Client: What surface of the DUF1476 domain-containing protein from Alphaproteobacteria does this antibody Fv cover?

Consultant: A mostly helical patch with adjoining loops, where charged and polar side chains surround a few hydrophobic ones. The structures come from modeling, so every binding effect is a prediction, not a measurement.

Client: The target sequence is: MGGFDDREKLEESGFSYSQELEFKIYARRARLLGLWAAEKIGLTGQDAENYAKTVVSSDLKEPGHQDLLDKIRADFSSHEVSISDHRLKLEAQKMYEIAKKQILTGE

The starting Fv is: VH: QVQLQESGPGLVKPSETLSLTCTVSGYSITSGWQWNWIRQPFGKGLEWMGYILANGKTKFNPSLKNRVTISRDTSKNQFSLKLSSVTAADTAVYYCARQLVTTGLDYWGQGTTVTVSS VL: DIQMTQSPSSLSASVGDRVTITCRASQDISNYLNWYQQKPGKAPKLLIYYADNLQSGVPSRFSGSGSGTDYTFTISSLQPEDIATYFCQQDYKGTTTFGGGTKLEIK

Modelled complex:
């Protein structure tokens, strides 16, 4: 029940937190999207966690965040998972909103 | 612990079909992993032959696809290789192995030697 | 079809030497490149995955680097137990091609 207070604290932290927050939000998004992709491939447990780590690692190595979606598309191709580019981009946006909420509320 | 074990005849006559089975223990072949067959002629490099996925879909090395069939029996947790119309060039050690893309081939069977001879 | 050119085909070095082996892909494989060690009579053992990730339980003297079409495997200080054949593997988009291998011997 501390989500409201945590959000207000983060908003009052100033410019240095806005850069740090953006990094945290995108790192969390990469993990969430990696876990979602692992599920579509059919991975569970530690295998899903390990896959998500590779997605996070790949996203951190490149400026911008387009390579994350390129990796997931290639991995889906390797595992015969069908998804449209539109649907994948929608999932990435959904995971961004979830990650943002989690980081801002301290979840 | 995940273990893979190849089994099948070690001697096959030319023009016949080579048939091998991989028995997997400690993990389900219905997982999201790729279940592969790979071969290696003695003293030579490795050649990927193909895989089967948890959903039963397959992919084969283009140089072999007309001769290769990979299937599975989920009740026995096994997947199998058939290679038709064999010649002496198909003499090799045959491995089964699992792979998740971006994590490599992390578990291999010990290999089984198949000799194609009259 | 992606061709992998591995060099050298054989290499002789002394204990303590730095050893470098290279693989070149016929097209960009986006870090989908793994390295294996194979000792005589044994199945290959995974050392490095996704260009530069060390497999659990593998000594830190082994490393990988590269991007695009050019990849490098390094042993920082050669040990006697490192006598083996080493090879690379690309696994981009559901296909697999191995390099021709490098037989490593100790002087």
């Amino acid at each position: 029940m501390g989500g409201f207070d945590d959000r207000e604290k983060l908003e009052e932290s100033g410019f240095s937190y806005s850069q740090e927050l953006e990094f945290k939000i995108y790192a969390r998004r990469a993990r969430l999207l990696g876990l979602w992709a692992a599920e579509k491939i059919g991975l569970t447990g530690q295998d899903a966690e390990n896959y998500a780590k590779t997605v996070v690692s790949s996203d951190l190595k490149e400026p911008g965040h387009q390579d994350l979606l390129d990796k997931i598309r290639a991995d889906f191709s390797s595992h015969e998972v069908s998804i449209s580019d539109h649907r994948l981009k929608l999932e990435a946006q959904k995971m961004y909103e979830i990650a943002k909420k989690q980081i801002l509320t301290g979840e | 612990q995940v273990q893979l074990q190849e089994s099948g005849p070690g001697l096959v006559k030319p023009s016949e079909t080579l048939s091998l089975t991989c028995t997997v223990s400690g993990y389900s072949i219905t997982s999201g992993w790729q279940w592969n067959w790979i071969r290696q002629p003695f003293g030579k490099g490795l050649e990927w032959m193909g895989y089967i996925l948890a959903n039963g879909k397959t992919k084969f090395n283009p140089s072999l696809k007309n001769r290769v069939t990979i299937s599975r029996d989920t009740s026995k947790n096994q997947f199998s290789l058939k290679l038709s119309s064999v010649t002496a060039a198909d003499t090799a050690v045959y491995y089964c192995a699992r792979q998740l893309v971006t994590t490599g081939l992390d578990y291999w069977g010990q290999g089984t030697t198949v000799t194609v001879s009259s | 079809d992606i061709q992998m050119t591995q060099s050298p085909s054989s290499l002789s070095a002394s204990v303590g030497d730095r050893v470098t082996i290279t693989c070149r892909a016929s097209q960009d494989i986006s870090n989908y490149l793994n390295w294996y060690q194979q000792k005589p009579g044994k199945a290959p053992k995974l050392l490095i995955y996704y260009a530069d990730n060390l497999q659990s339980g593998v000594p830190s003297r082994f490393s990988g680097s590269g991007s695009g079409t050019d990849y490098t495997f390094t042993i920082s200080s050669l040990q006697p137990e490192d006598i083996a054949t080493y090879f690379c593997q690309q696994d981009y988009k559901g296909t697999t091609t191995f390099g021709g291998g490098t037989k490593l011997e100790i002087k």

Consultant: Numbering is sequential along each chain. Binder residues carry VH or VL, and all others belong to the target. Each mutant is built on the best design so far and compared with it.

Client: Suppose VH Leu53→Phe is introduced. What happens to binding?

Consultant: It likely improves, and this becomes the best design so far. In CDR-H2, leucine packs against His79 and Glu80, while phenylalanine touches only His79. The pose shifts: VH Trp33 settles against Ser78 and His79, and VH Asn55 hydrogen-bonds to Glu80, although CDR-H1 loses hydrogen bonds to Gly42 and Asp47. An aromatic ring may suit the histidine, but the gain could also come from the repositioning.

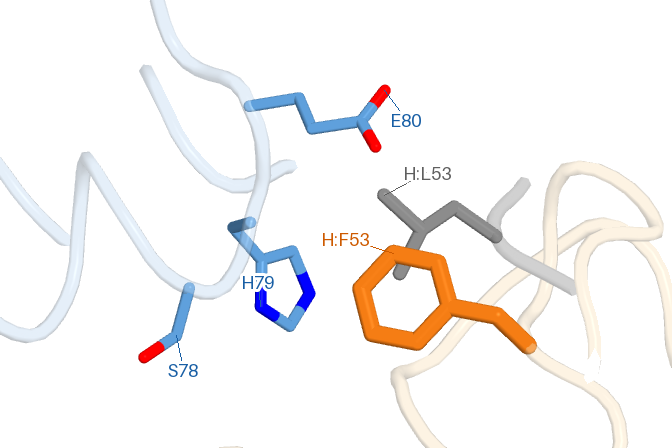
VH Leu53→Phe near Ser78, His79 and Glu80, with the old side chain gray, the new one orange and target residues blue. These views use one predicted model apiece and draw its polar contacts as dashes; the description keeps to bonds found in a majority of the models.

Client: What does VH Trp33→Tyr do to the strength of the complex?

Consultant: It is predicted to weaken it. This CDR-H1 residue leaves Ser78 and His79 for Leu43 and Asp47, hydrogen-bonding to the latter, and VH Val101 loses contact with Tyr51. The new bond apparently does not repay the lost packing.

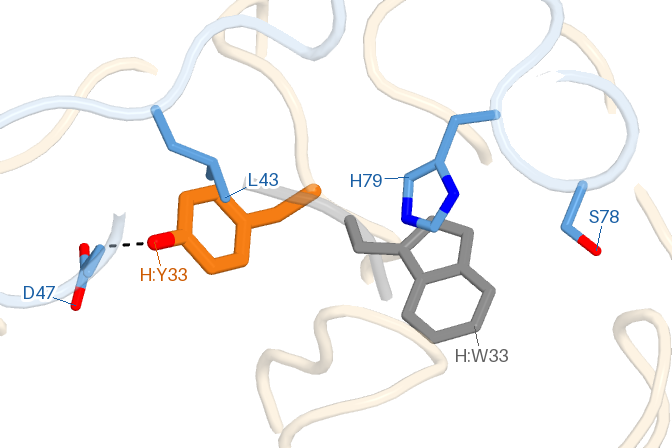
VH Trp33→Tyr with Leu43, Asp47, Ser78 and His79.

Client: What consequence does VH Val101→Tyr have for binding?

Consultant: Predicted binding becomes much weaker. This CDR-H3 valine nestles among Ile41, Tyr51, Asp75 and His79. Tyrosine keeps only His79 of those and reaches toward Leu43 and Asp47, while VH Phe53 slides from His79 to Ser78. The ring is probably too large for the valine's niche.

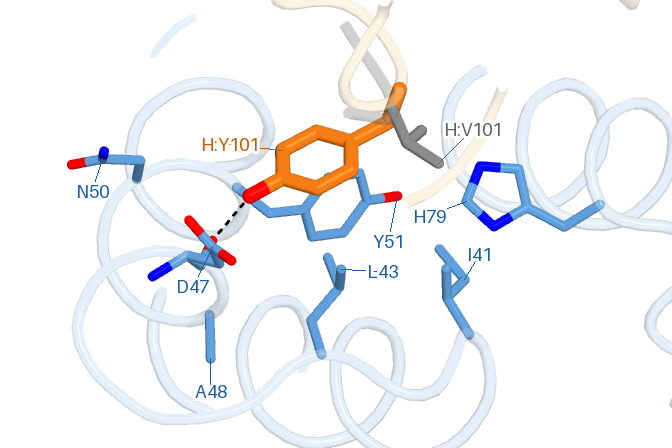
VH Val101→Tyr amid Ile41, Leu43, Asp47, Tyr51 and His79.

Client: Does VH Arg98→Gln make the association less stable?

Consultant: Yes, far less stable in the model. The arginine, at the base of CDR-H3, forms a salt bridge with Asp47, whereas neutral glutamine makes no lasting contact. The positive charge may matter all the more because VH Asp106 also sits near Asp47, and the two acids repel.

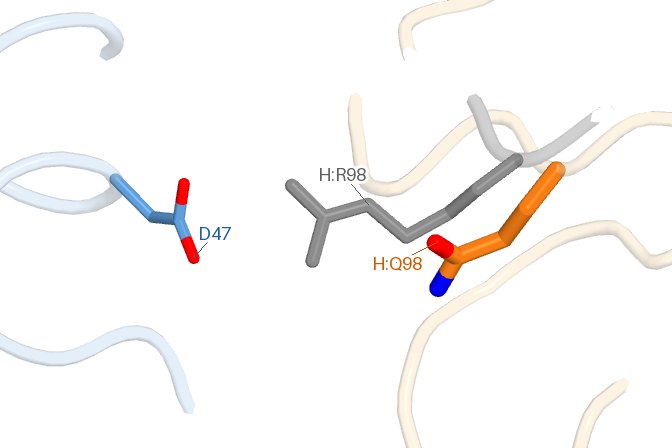
VH Arg98→Gln beside Asp47.

Client: Is VH Thr102→Ile worth synthesizing if I want tighter predicted binding?

Consultant: No, it is expected to bind much worse. This CDR-H3 threonine hydrogen-bonds to Lys71. Isoleucine adds bulk and has no hydroxyl to make that bond, a plausible cause, but its placement is too uncertain to say what it touches.

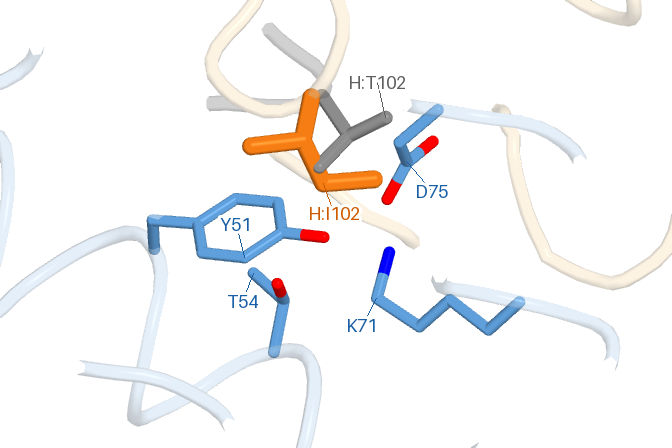
VH Thr102→Ile near Tyr51, Thr54, Lys71 and Asp75.

Client: What if I introduce VL Tyr49→Lys?

Consultant: Binding would probably weaken sharply. Although it is a framework residue, the tyrosine lies against Asn50 and Thr54 on a target helix. Lysine holds neither, and VH Thr103 and VL Tyr50 lose their contacts with Asn50 and Ser57. VL Tyr32 gains contacts with Lys71 and Asp75, but a flexible, charged chain seems a poor substitute for the flat ring.

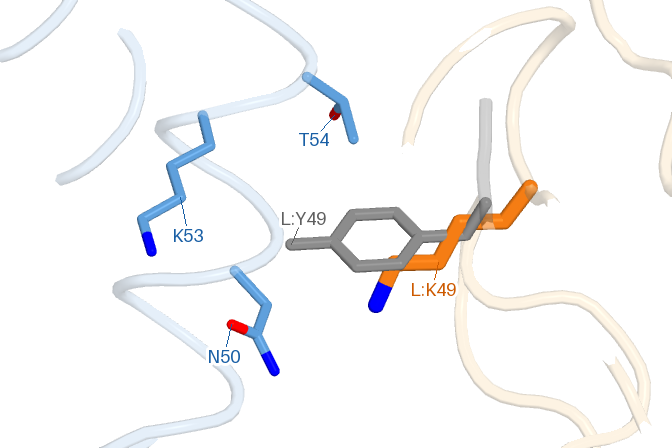
VL Tyr49→Lys with Asn50, Lys53 and Thr54.

Client: How does VH Thr103→Tyr affect the strength of the complex?

Consultant: It is expected to weaken it greatly. The CDR-H3 threonine touches Asn50, and tyrosine covers both Asn50 and Thr54. However, VL Tyr49 loses Asn50, VH Trp33 loses Ser78, and the bond from VH Asn55 to Glu80 disappears. The added ring may compete for surface that VL already covers.

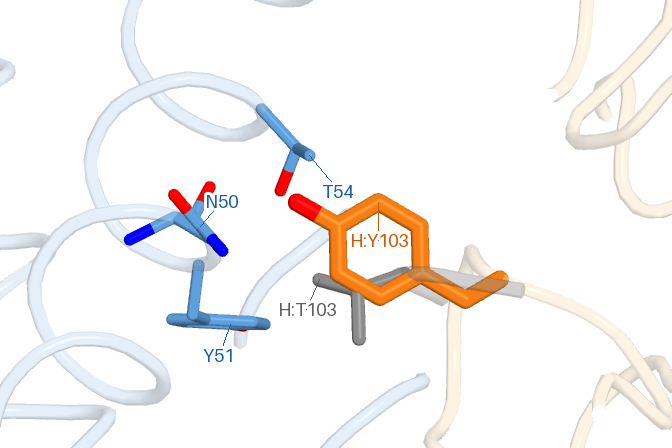
VH Thr103→Tyr near Asn50, Tyr51 and Thr54.

Client: What follows for binding from VL Tyr49→His?

Consultant: Computed binding becomes much weaker. The smaller ring loses Asn50 and only grazes Thr54. As with lysine, VL Tyr32 gains contacts while VH Thr103 and VL Tyr50 lose some, and here VL Asn53 also drops its hydrogen bond to Ser57. Aromatic character alone appears insufficient.

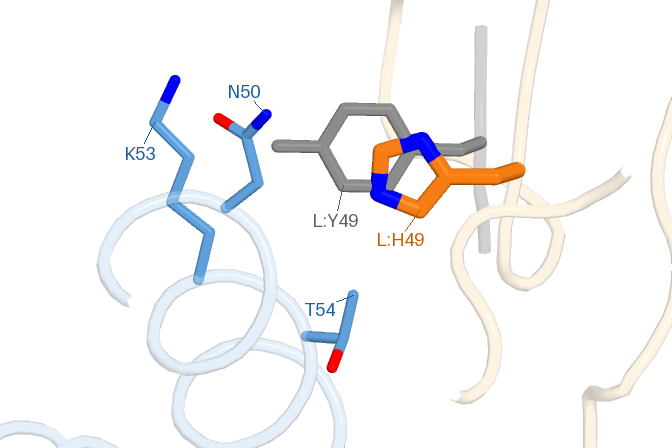
VL Tyr49→His with Asn50, Lys53 and Thr54.

Client: Does VH Gly32→Ala destabilize the association?

Consultant: No, predicted stability is about the same. This CDR-H1 position trades a backbone hydrogen bond to His79 for packing against Ile41. VH Trp33 moves from Ser78 and His79 to Leu43 and Asp47, and VH Leu100 loses Leu43. The exchanges seem to cancel, and the glycine stays.

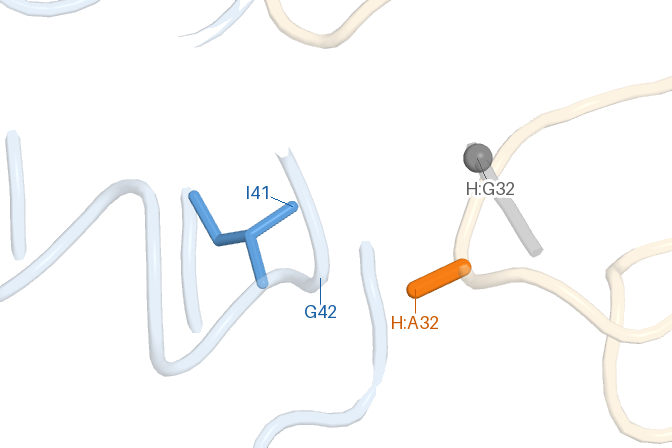
VH Gly32→Ala near Ile41 and Gly42, with the old binder overlaid on the new pose.

Client: Would VL Tyr49→Leu be worth making if my goal is tighter computed binding?

Consultant: No, it is predicted to bind far worse. Leucine is hydrophobic but lacks the broad face that tyrosine lays on Asn50 and Thr54. The model cannot place it reliably, so that explanation is tentative.

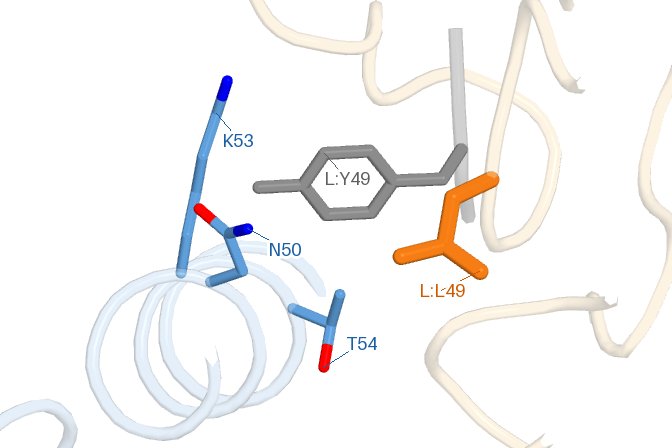
VL Tyr49→Leu with Asn50, Lys53 and Thr54.

Client: Suppose the binder carries VH Arg98→Pro. What happens?

Consultant: Binding would probably fall steeply. The salt bridge to Asp47 vanishes with nothing in its place, and VH Trp33 leaves Ser78 and His79. VH Asp106 no longer sits close to Asp47, but that relief seems insufficient. Proline may also strain the backbone, though the loss it shares with glutamine is the charge pair.

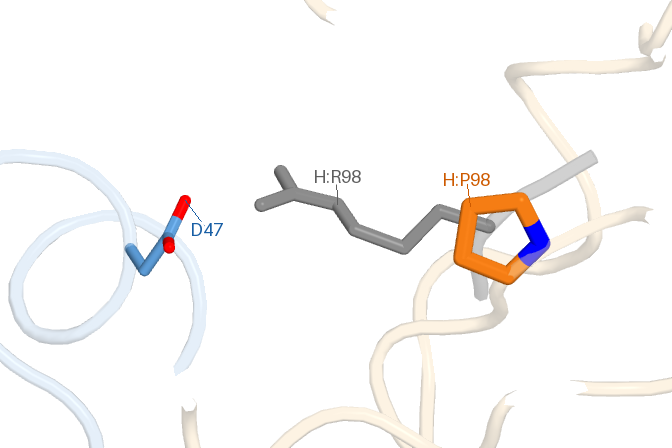
VH Arg98→Pro beside Asp47.

Client: What does VL Tyr49→Trp do to the complex?

Consultant: It weakens it greatly, by prediction. Tryptophan still packs against Asn50 and Thr54, so its own contacts do not explain the drop. Elsewhere, VL Tyr50 loses Ser58, and two hydrogen bonds go: VL Asn53 to Ser57 and VH Asn55 to Glu80. The larger ring may unsettle the surrounding fit.

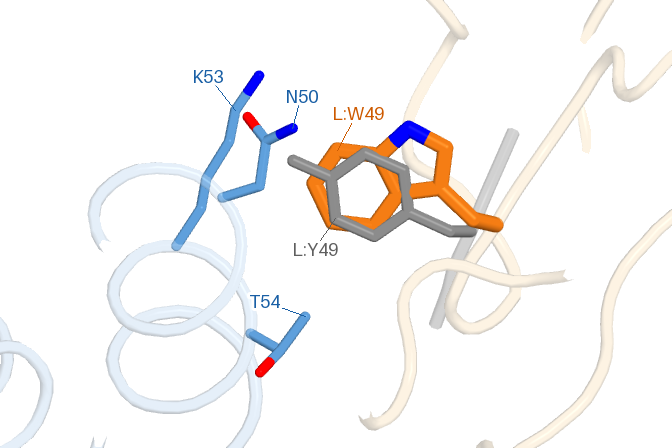
VL Tyr49→Trp with Asn50, Lys53 and Thr54.

Client: What consequence does VL Asn31→Ser have?

Consultant: Essentially none; modeled binding is unchanged. In CDR-L1, asparagine both packs against Lys61 and hydrogen-bonds to it. Serine keeps just the bond, which suggests the packing adds little. The mutation is not carried forward.

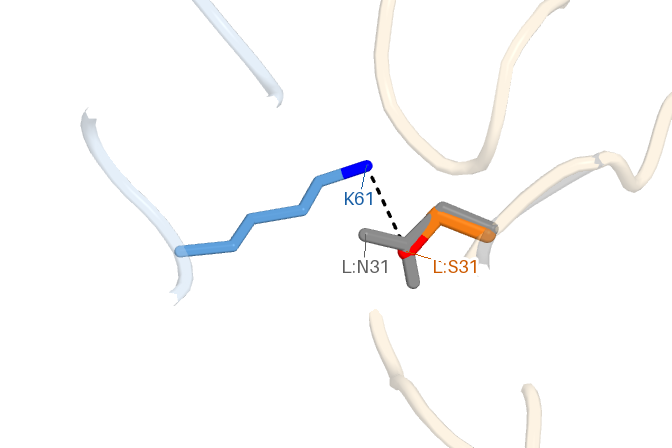
VL Asn31→Ser beside Lys61.

Client: Does VH Thr102→Ser make the association less stable?

Consultant: No, it is predicted to become more stable, and this is now the best design so far. Serine keeps the hydrogen bond to Lys71 and adds one to Thr54, though VH Trp33 loses Ser78. Dropping the methyl group may free the hydroxyl to reach both partners. Together with the isoleucine result, this suggests a site for something small and polar.

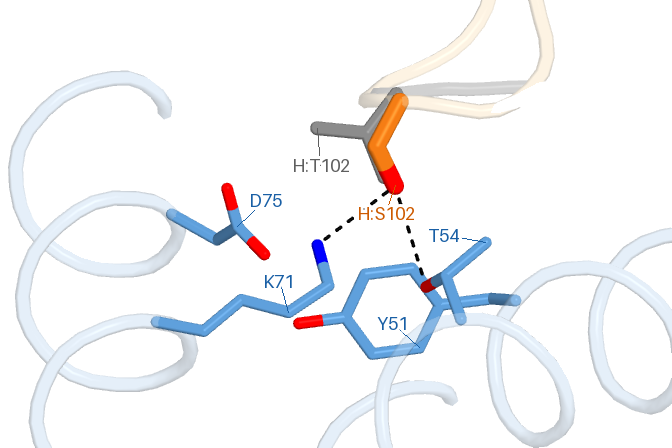
VH Thr102→Ser near Tyr51, Thr54, Lys71 and Asp75.

Client: Is VH Leu100→Val predicted to give tighter binding, and so worth synthesizing?

Consultant: Probably not; predicted binding looks unchanged. This CDR-H3 residue moves from Asp47 to Leu43 and His79. VH Gly32 and VH Gln34 gain contacts with His79, and VH Lys57 packs against Glu80. However, VH Val101 loses Ile41 and Tyr51, and VH Thr103 loses Asn50. Gains and losses apparently balance, so leucine stays.

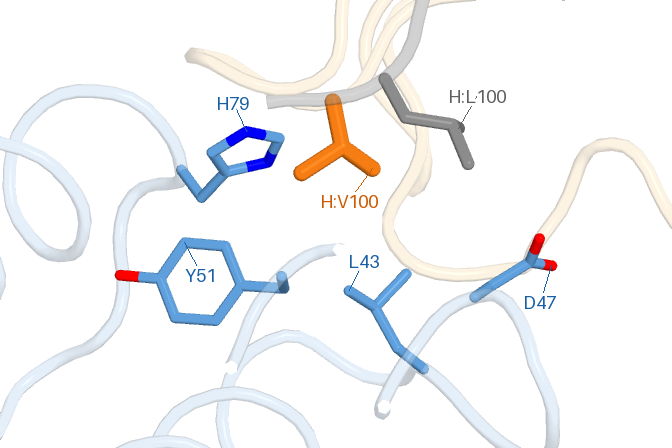
VH Leu100→Val with Leu43, Asp47, Tyr51 and His79.

Client: If I introduce VL Tyr49→Ile, what happens to binding?

Consultant: It would probably weaken. Isoleucine keeps Thr54 but not Asn50. VH Thr103 also loses Asn50 and VL Tyr50 loses Ser57, while VL Tyr32 gains packing against Asp75. Across the replacements here, tyrosine's size and shape seem best at covering the helix without disturbing neighboring contacts.

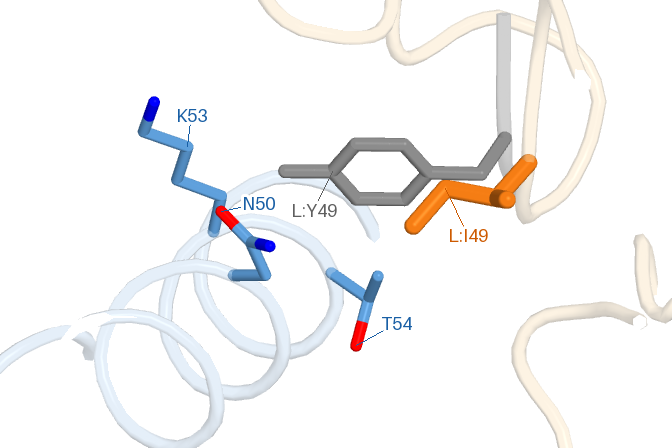
VL Tyr49→Ile with Asn50, Lys53 and Thr54.

Client: Which design is best overall?

Consultant: The one carrying VH Leu53→Phe and VH Thr102→Ser. It is predicted to bind far better than the starting Fv, and its interface is modeled with confidence.

Its sequence is: VH: QVQLQESGPGLVKPSETLSLTCTVSGYSITSGWQWNWIRQPFGKGLEWMGYIFANGKTKFNPSLKNRVTISRDTSKNQFSLKLSSVTAADTAVYYCARQLVSTGLDYWGQGTTVTVSS VL: DIQMTQSPSSLSASVGDRVTITCRASQDISNYLNWYQQKPGKAPKLLIYYADNLQSGVPSRFSGSGSGTDYTFTISSLQPEDIATYFCQQDYKGTTTFGGGTKLEIK

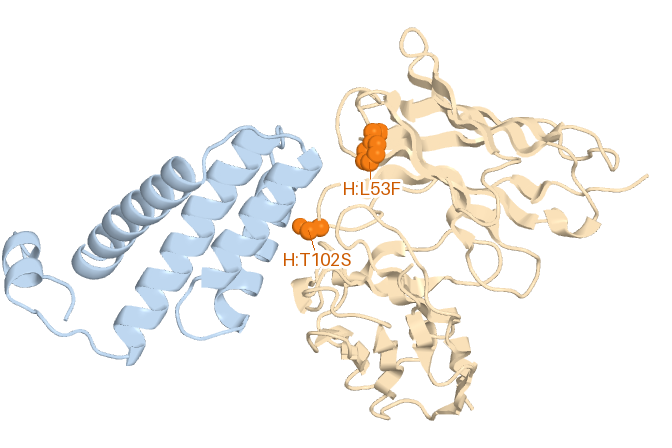
The whole final complex, with the target pale blue, the binder pale orange and the side chains that differ from the start as orange spheres.

Client: So what does this target want from a binder?

Consultant: The predictions favor a closely fitted CDR-H3: positive VH Arg98 opposite Asp47, compact VH Val101 among Ile41, Tyr51, Asp75 and His79, a small hydroxyl at VH 102 for Thr54 and Lys71, and modest VH Thr103 against Asn50. They also favor VH Trp33 against His79 and phenylalanine at VH 53, although that ring keeps no clear target contact in the final model.

In VL, they favor Tyr49 over Asn50 and Thr54, with Tyr50 and Asn53 alongside on the same helix. VH 32, VH 100 and VL 31 tolerate the conservative changes tried, without predicted gain. The models argue against removing the charge at VH 98, adding bulk at VH 101 through 103, or replacing VL Tyr49, even with another aromatic residue.